A phenylalanine projects from a helix in the C-terminal helicase domain of reverse gyrase from Methanocaldococcus jannaschii, at a site bordered by tyrosines and lysines. Here a 93-residue minibinder is edited against that site, each round starting from the running best. All structures and effects come from prediction, and real binding may differ.

Target: SKEKILEYIKLFGSGGIVFVSIDYGVEKAQEIEKYLLENNIKAKLIHSKDKKGFDDFREGKIDVLIGVASYYGVLVRGLDMPERVRYAIFYGIPKFKIRLKEYINSLKEKGELKEDINIEGKTEEEIRQIITEKLKIKNFSLRKEDDEYLLLIPDVKTYIQASGRTSRMTEFGLTKGASIVLVDEKEIFEALKKYMLFMYESEFKRIDEVNLEELI

Starting binder: DEEEREKLVEKLRKIFFGYFQEIDREREEKEKEEGELSEEIELFFEILEIQLLNLLLRVTDILKNANPDDAIDALEKIYIQLKNFNIYNLFDQ

Here is the predicted structure of the unmutated complex.
Amino acid sequence: SKEKILEYIKLFGSGGIVFVSIDYGVEKAQEIEKYLLENNIKAKLIHSKDKKGFDDFREGKIDVLIGVASYYGVLVRGLDMPERVRYAIFYGIPKFKIRLKEYINSLKEKGELKEDINIEGKTEEEIRQIITEKLKIKNFSLRKEDDEYLLLIPDVKTYIQASGRTSRMTEFGLTKGASIVLVDEKEIFEALKKYMLFMYESEFKRIDEVNLEELI
Amino acid sequence: DEEEREKLVEKLRKIFFGYFQEIDREREEKEKEEGELSEEIELFFEILEIQLLNLLLRVTDILKNANPDDAIDALEKIYIQLKNFNIYNLFDQ
Repeated sequence: SKEKILEYIKLFGSGGIVFVSIDYGVEKAQEIEKYLLENNIKAKLIHSKDKKGFDDFREGKIDVLIGVASYYGVLVRGLDMPERVRYAIFYGIPKFKIRLKEYINSLKEKGELKEDINIEGKTEEEIRQIITEKLKIKNFSLRKEDDEYLLLIPDVKTYIQASGRTSRMTEFGLTKGASIVLVDEKEIFEALKKYMLFMYESEFKRIDEVNLEELI
Repeated sequence: DEEEREKLVEKLRKIFFGYFQEIDREREEKEKEEGELSEEIELFFEILEIQLLNLLLRVTDILKNANPDDAIDALEKIYIQLKNFNIYNLFDQ
């Protein structure tokens, strides 16, 4: 929740970035910005290239940046201040949102489907079985928008790129980075956990099981 | 045998790293050539990343749920599938 964002900002101080998952949109990011400003946090939402916003953040006039978590987003790719960024807070897991029909059609075009897959007229449960049994996807979320099914999968590259914006100079002090994930979709988080453990041997820890004063 | 399994896991980890890096390089090169990627090209790269992630998640599931001998057989099939993963045809669209 946004109250948790405020709690962590007060704990970690200046030098934070809040990444909002794309499925919440710019409107949620604007709501978070307003809430933080009302609570005396010098926060700024960045949705496009904003040299003054970045300069203000670098100079300490802005303590926290806010943005939508997309791989080509300005905060994910465009910010290069490793000594300034001390922590990141993820409001939701970074995600791909892809039309299930388009995913299936792309596999057909690549010749990677062994049979024709038709999702028209099927119940949501039947579609879930097709995804798990025929497409071999176990960790996903399924959403229906505008009469189309959307497959939600963690965007692990965006998470890695965004979490890499924190500095990693020492175990304690200003240059040590932290990434805090406010989990919104359990299945998508499970996939991210598996990826991070396998690829980086990195485990997520529950925040109530960590001594936060040692991280700071 | 656990030693054989761990060697295969390390081979799998390395090939996954390589493919994820290659997707990033190919996407960046295409963006340089064309400035802004079309929706079709962006979808193409997203689907590649999803396919790789799904194979990776199958590996983690096998490691969690299978005894070492059964795991080796299943992981070798995934390794062969990964060696044939068609990243290099990104320009044939």

The binder initially lays two helices across the target, both touching that phenylalanine, Phe198.

The first round makes D61F, and predicted affinity falls sharply. In the binder's second helix, Asp61 forms a salt bridge with target Lys138. Phenylalanine cannot pair with that charge, and the binder adopts a different pose, with the ring against target Glu83, Met169 and Thr170. The acid probably helps hold the original placement.

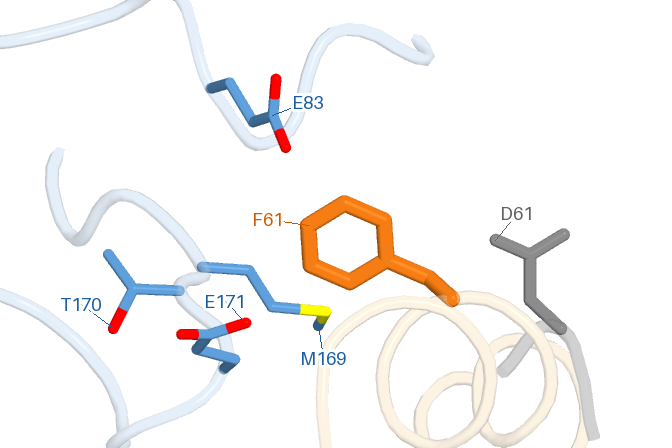
D61F near target Glu83, Met169 and Thr170, with the old binder overlaid on the new pose (old side chain gray, new orange, target blue). In every panel, a dashed line is a polar contact in that particular model; the text goes by what most predictions agree on, which may be fewer bonds.

With D24H and L53K, modelled binding deteriorates greatly versus the running best. Binder Asp24, in the first helix, pairs with target Lys157, while Leu53, in the second, rests against target Pro154, Val156 and Tyr195. The variant cannot be placed reliably. Losing a salt bridge or pushing a charge into a nonpolar patch could each be responsible.

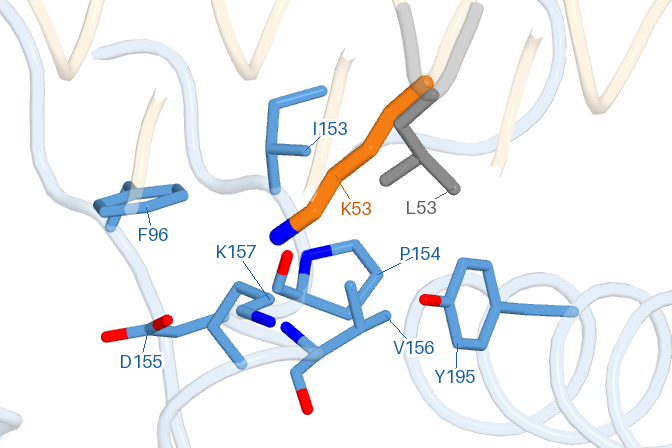
L53K overlaid on the earlier pose, near target Pro154, Val156 and Tyr195.

Carrying V9T, F16L and I47Q, the binder is expected to bind much worse. Its Val9 only grazes target Phe198, but its Phe16 lies against Phe198 and Met199, and its Ile47 against Tyr103 and Ser106. The variant's pose is uncertain. Each edit shrinks a nonpolar surface or makes it polar, and their effects cannot be separated.

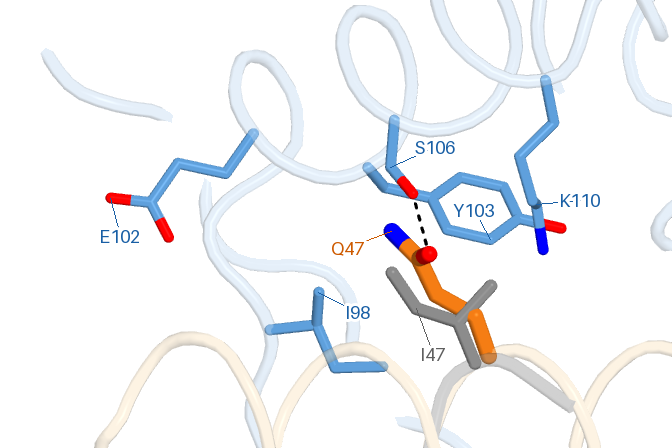
I47Q beside target Tyr103 and Ser106.

According to the model, E49R, R58S and L90F probably raise affinity, and all are carried forward. Binder Phe90, in a loop where leucine had no stable contact, packs against target Lys110 and Glu112 and hydrogen-bonds to Lys110 through its backbone. Position 49 trades one like-charge neighbour, target Asp155, for another, Lys157, and position 58 remains peripheral. Binder Asn54 also gains hydrogen bonds to the backbone of target Lys136 and Lys138, while some second-helix packing is lost. The loop contact is an attractive explanation, although no edit is tested alone.

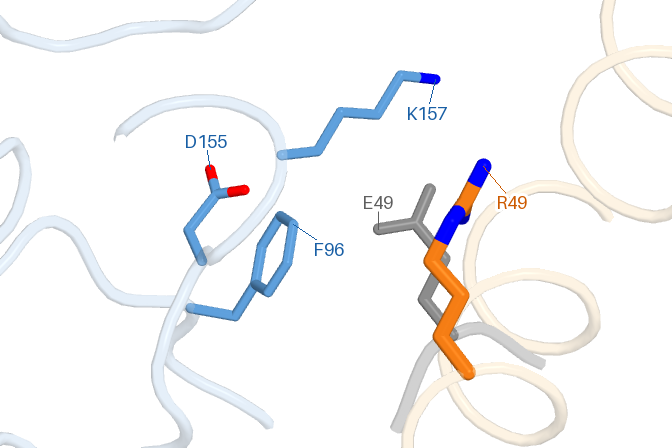
E49R among target Phe96, Asp155 and Lys157.

Predicted affinity for the F44H, Q51W and N89R variant stays about the same, and the edits are not kept. Binder Trp51 reaches target Leu107 and Glu112, where glutamine made scant contact, and Arg89 hydrogen-bonds with target Lys110. However, His44 gives up the phenylalanine's packing on target Ser106 and Lys110. Gains and losses may cancel.

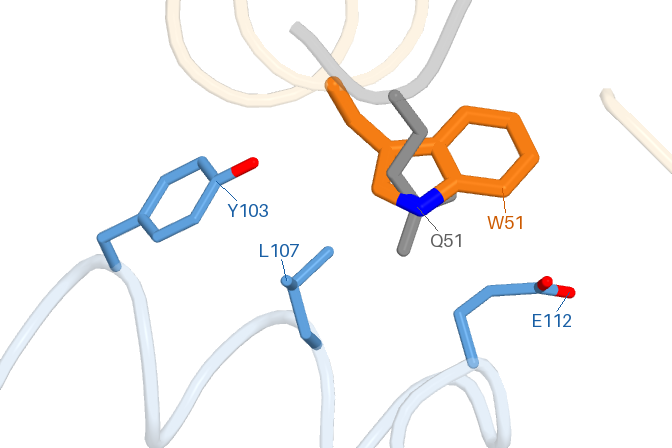
Q51W beside target Tyr103, Leu107 and Glu112.

The next round combines F20W and D61E, and computed binding falls far below the running best. Binder Phe20 sits against target Tyr195, and Asp61 now bridges target Lys138 and Lys194. The edits preserve aromatic character and charge, yet no dependable pose emerges. One or both positions may have little room for a larger side chain.

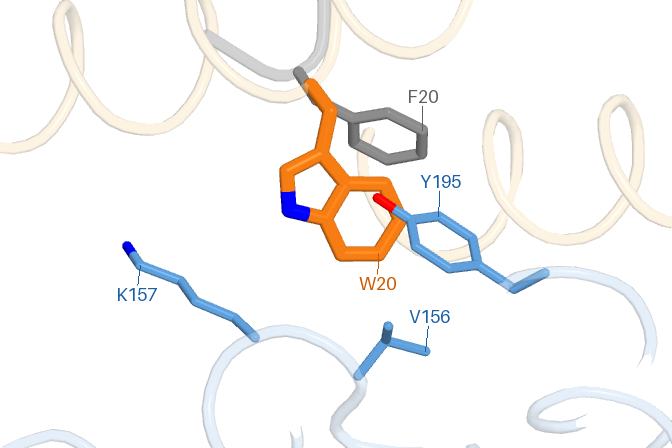
F20W overlaid on the earlier pose, near target Val156, Lys157 and Tyr195.

With D24E, I47R and V59G in place, the binder is likewise predicted to bind far worse, and its placement is unresolved. The edits lengthen the acid facing target Lys157, put a charge against target Tyr103 and remove a side chain touching target Phe198. Glycine may also weaken the second helix.

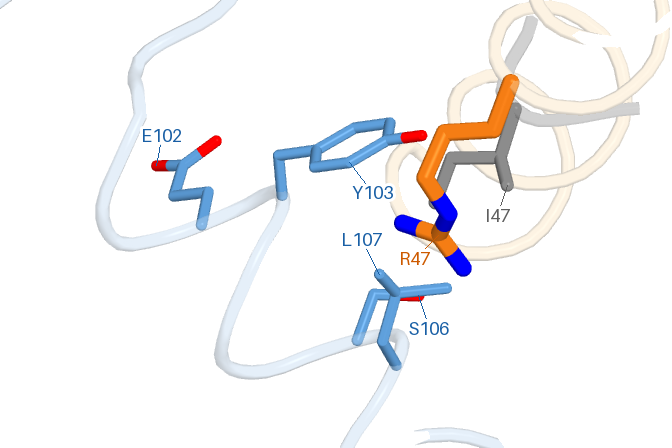
I47R overlaid on the earlier pose, near target Tyr103, Ser106 and Leu107.

In the model, L57N with T60V probably lowers affinity substantially. Binder Leu57 lies among target Lys138, Asn139, Ala191 and Lys194, and Thr60 against Lys194 and Phe198. The variant has no reliable pose. Valine preserves threonine's shape, whereas asparagine is poorly suited to covering alanine and the hydrocarbon stems of lysines, making L57N the likelier cause.

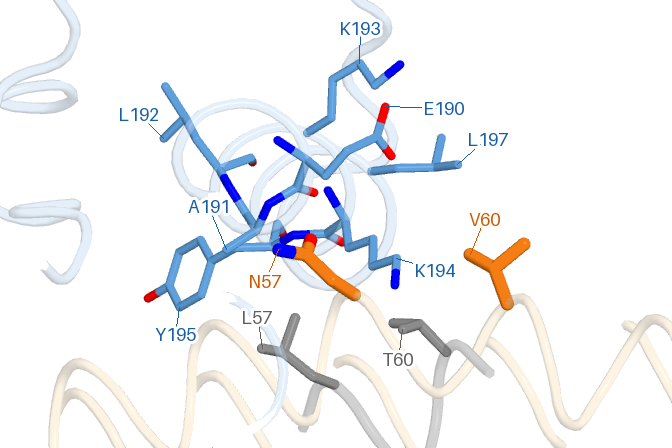
L57N and T60V overlaid on the earlier pose, near target Ala191, Lys194 and Tyr195.

Predicted affinity for the E46I variant goes up, and it becomes the running best. Both glutamate and isoleucine at this second-helix position touch target Phe96, but a branched hydrocarbon presumably suits the ring better than an acid does. Nearby packing also grows, with binder Leu43 reaching target Ile98 and Ser106, and binder Ile47 reaching Leu107.

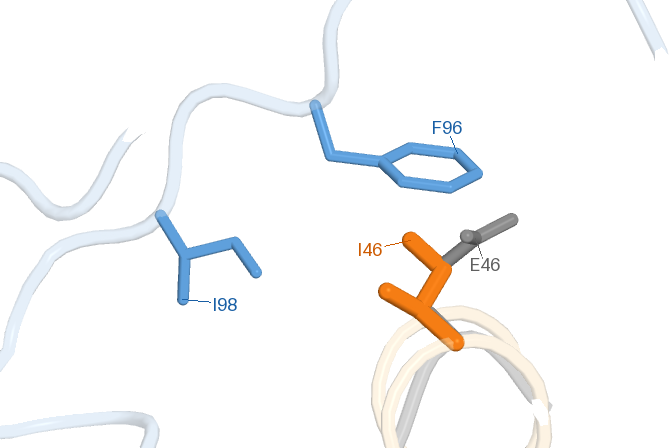
E46I beside target Phe96 and Ile98.

After R13N, modelled binding deteriorates severely. From the first helix, binder Arg13 packs along target Phe198 and Met199 and hydrogen-bonds to the Phe198 backbone. Asparagine is probably too short to do both, and the pose becomes uncertain. This single edit shows how much the prediction depends on position 13.

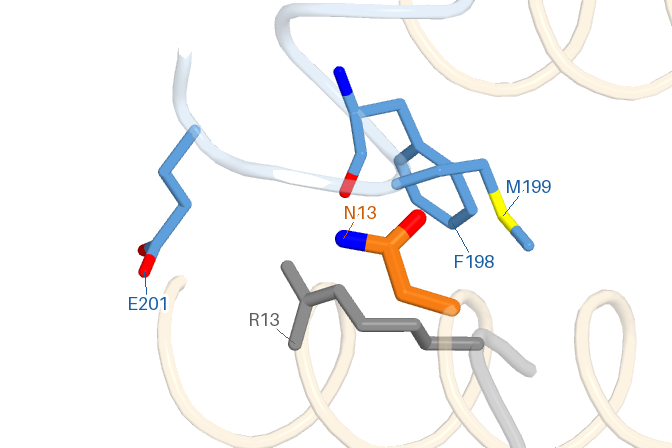
R13N overlaid on the earlier pose, near target Phe198, Met199 and Glu201.

A binder bearing L12S, F20L and I47H is expected to bind much more weakly, and cannot be positioned with confidence. Its Leu12 only brushes target Phe198, so losing the ring against target Tyr195, or the isoleucine against Tyr103 and Leu107, seems more consequential. Every replacement of Ile47 so far has been more polar and accompanied a large decline, but always alongside other edits.

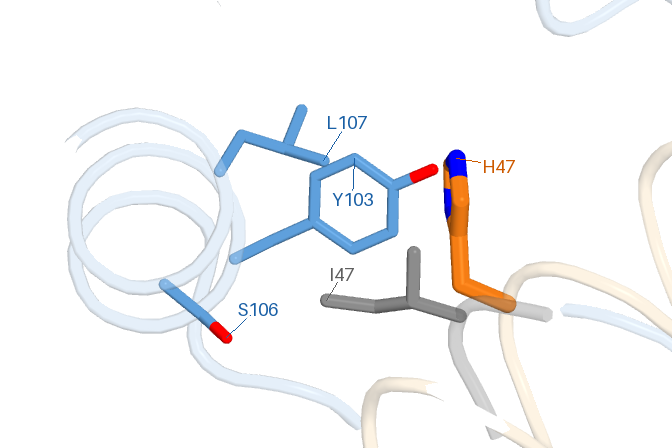
I47H overlaid on the earlier pose, near target Tyr103, Ser106 and Leu107.

The model suggests that I50T, N54S and T60V leave affinity essentially unaltered, so the running best stands. Binder Thr50 still touches target Ile137 and Ile153, Ser54 retains hydrogen bonds to the backbone of Lys136 and Lys138, and Val60 still meets Lys194 and Phe198. The tolerance of T60V here strengthens the inference that L57N caused the earlier decline.

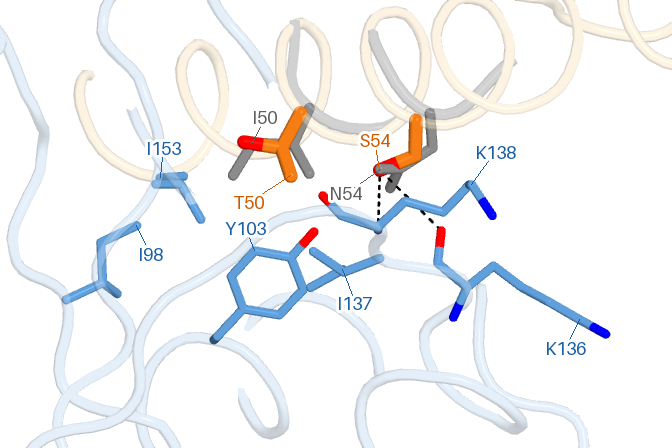
I50T and N54S near target Lys136, Ile137, Lys138 and Ile153.

Predicted affinity for the V9I variant stays about level, and the edit is set aside. Binder Val9 by now packs against target Phe198, whereas isoleucine only skims it. Extra bulk appears to offer nothing at this edge of the interface.

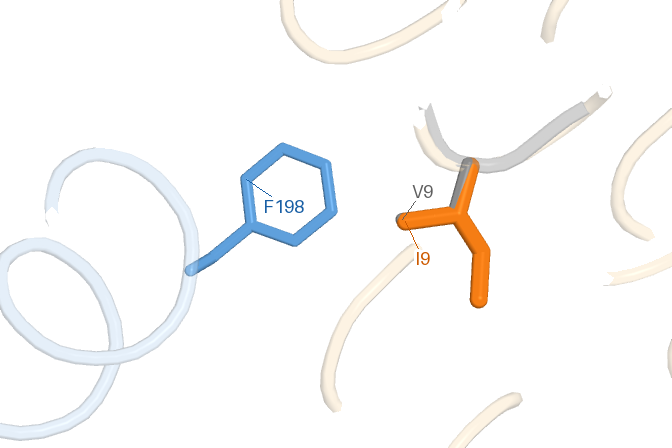
V9I beside target Phe198.

With F20R, R27K and I46V, computed binding is far poorer than for the running best, and no pose is dependable. The edits put a charge against target Tyr195, replace the arginine that hydrogen-bonds to target Tyr72, and trim the side chain on target Phe96. Binder Phe20 is again a suspect, although it is never changed alone.

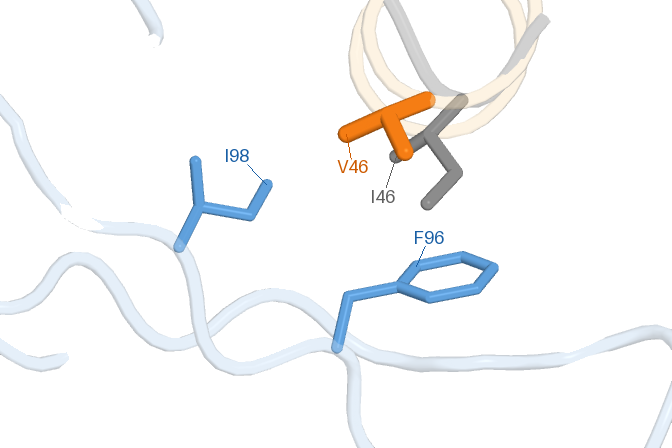
I46V overlaid on the earlier pose, near target Phe96 and Ile98.

With R27E and E40K in place, the binder is predicted to bind better, and both edits are retained. In the first helix, Glu27 preserves the hydrogen bond to target Tyr72 and adds a salt bridge with Lys157. In the second, Lys40 turns a like-charge encounter with target Glu109 into a salt bridge. Binder Glu28 also gains a hydrogen bond to target Tyr71, and binder Glu31 pairs with Arg77. Better charge matching probably outweighs some lost packing, though the share of each reversal is unknown.

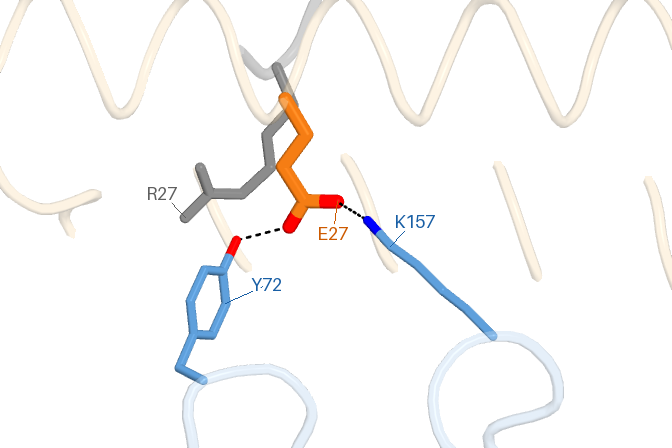
R27E beside target Tyr72 and Lys157.

According to the model, V9L and E31Q probably make little difference to affinity, and neither is adopted. Binder Leu9, like isoleucine, makes only glancing contact with target Phe198. Gln31 stays against target Tyr72 but loses the salt bridge to Arg77, which binder Glu28 takes over, perhaps compensating.

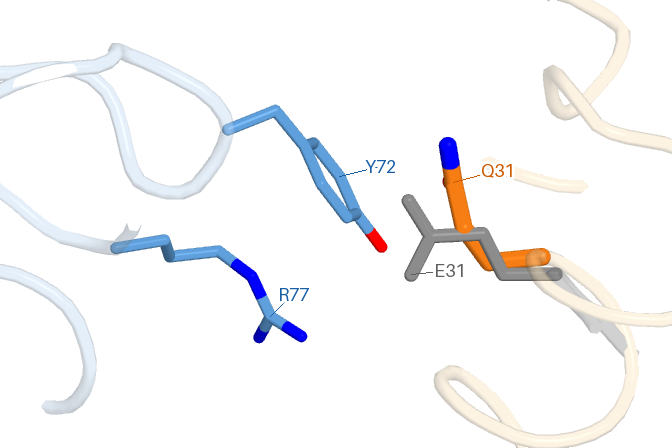
E31Q beside target Tyr72 and Arg77.

The best design overall carries R27E, E40K, E46I, E49R, R58S and L90F. It has a confidently modelled interface and is predicted to bind far better than the starting binder.

Final binder: DEEEREKLVEKLRKIFFGYFQEIDREEEEKEKEEGELSEKIELFFIILRIQLLNLLLSVTDILKNANPDDAIDALEKIYIQLKNFNIYNFFDQ

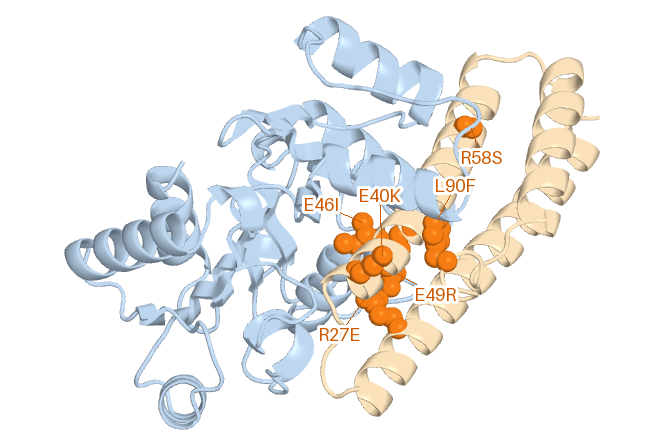
The final complex, with the target pale blue, the binder pale orange and side chains that differ from the start as orange spheres.

The predictions favor a binder that surrounds target Tyr195, Phe198 and Met199 with nonpolar side chains, including its own Phe16, Phe20 and Leu56, and reaches the Phe198 backbone with Arg13. Along the second helix, they favor isoleucine at 46 against target Phe96, and appear to prefer aliphatic residues at 47, 53 and 57, facing target Tyr103, Pro154 and Ala191 respectively. A phenylalanine at loop position 90 may usefully extend the contact to target Lys110 and Glu112.

Around this core, the predictions favor complementary charges: acids at binder positions 24 and 27 for target Lys157, aspartate at 61 for Lys138 and Lys194, and lysine at 40 for Glu109. Binder positions 9, 31, 50, 54 and 60 tolerate the modest changes found in the neutral variants. The clearest things to avoid are shortening Arg13 and replacing Asp61 with an aromatic ring. Evidence from combined edits also argues against changing Phe20 or placing polar side chains at 47, 53 or 57.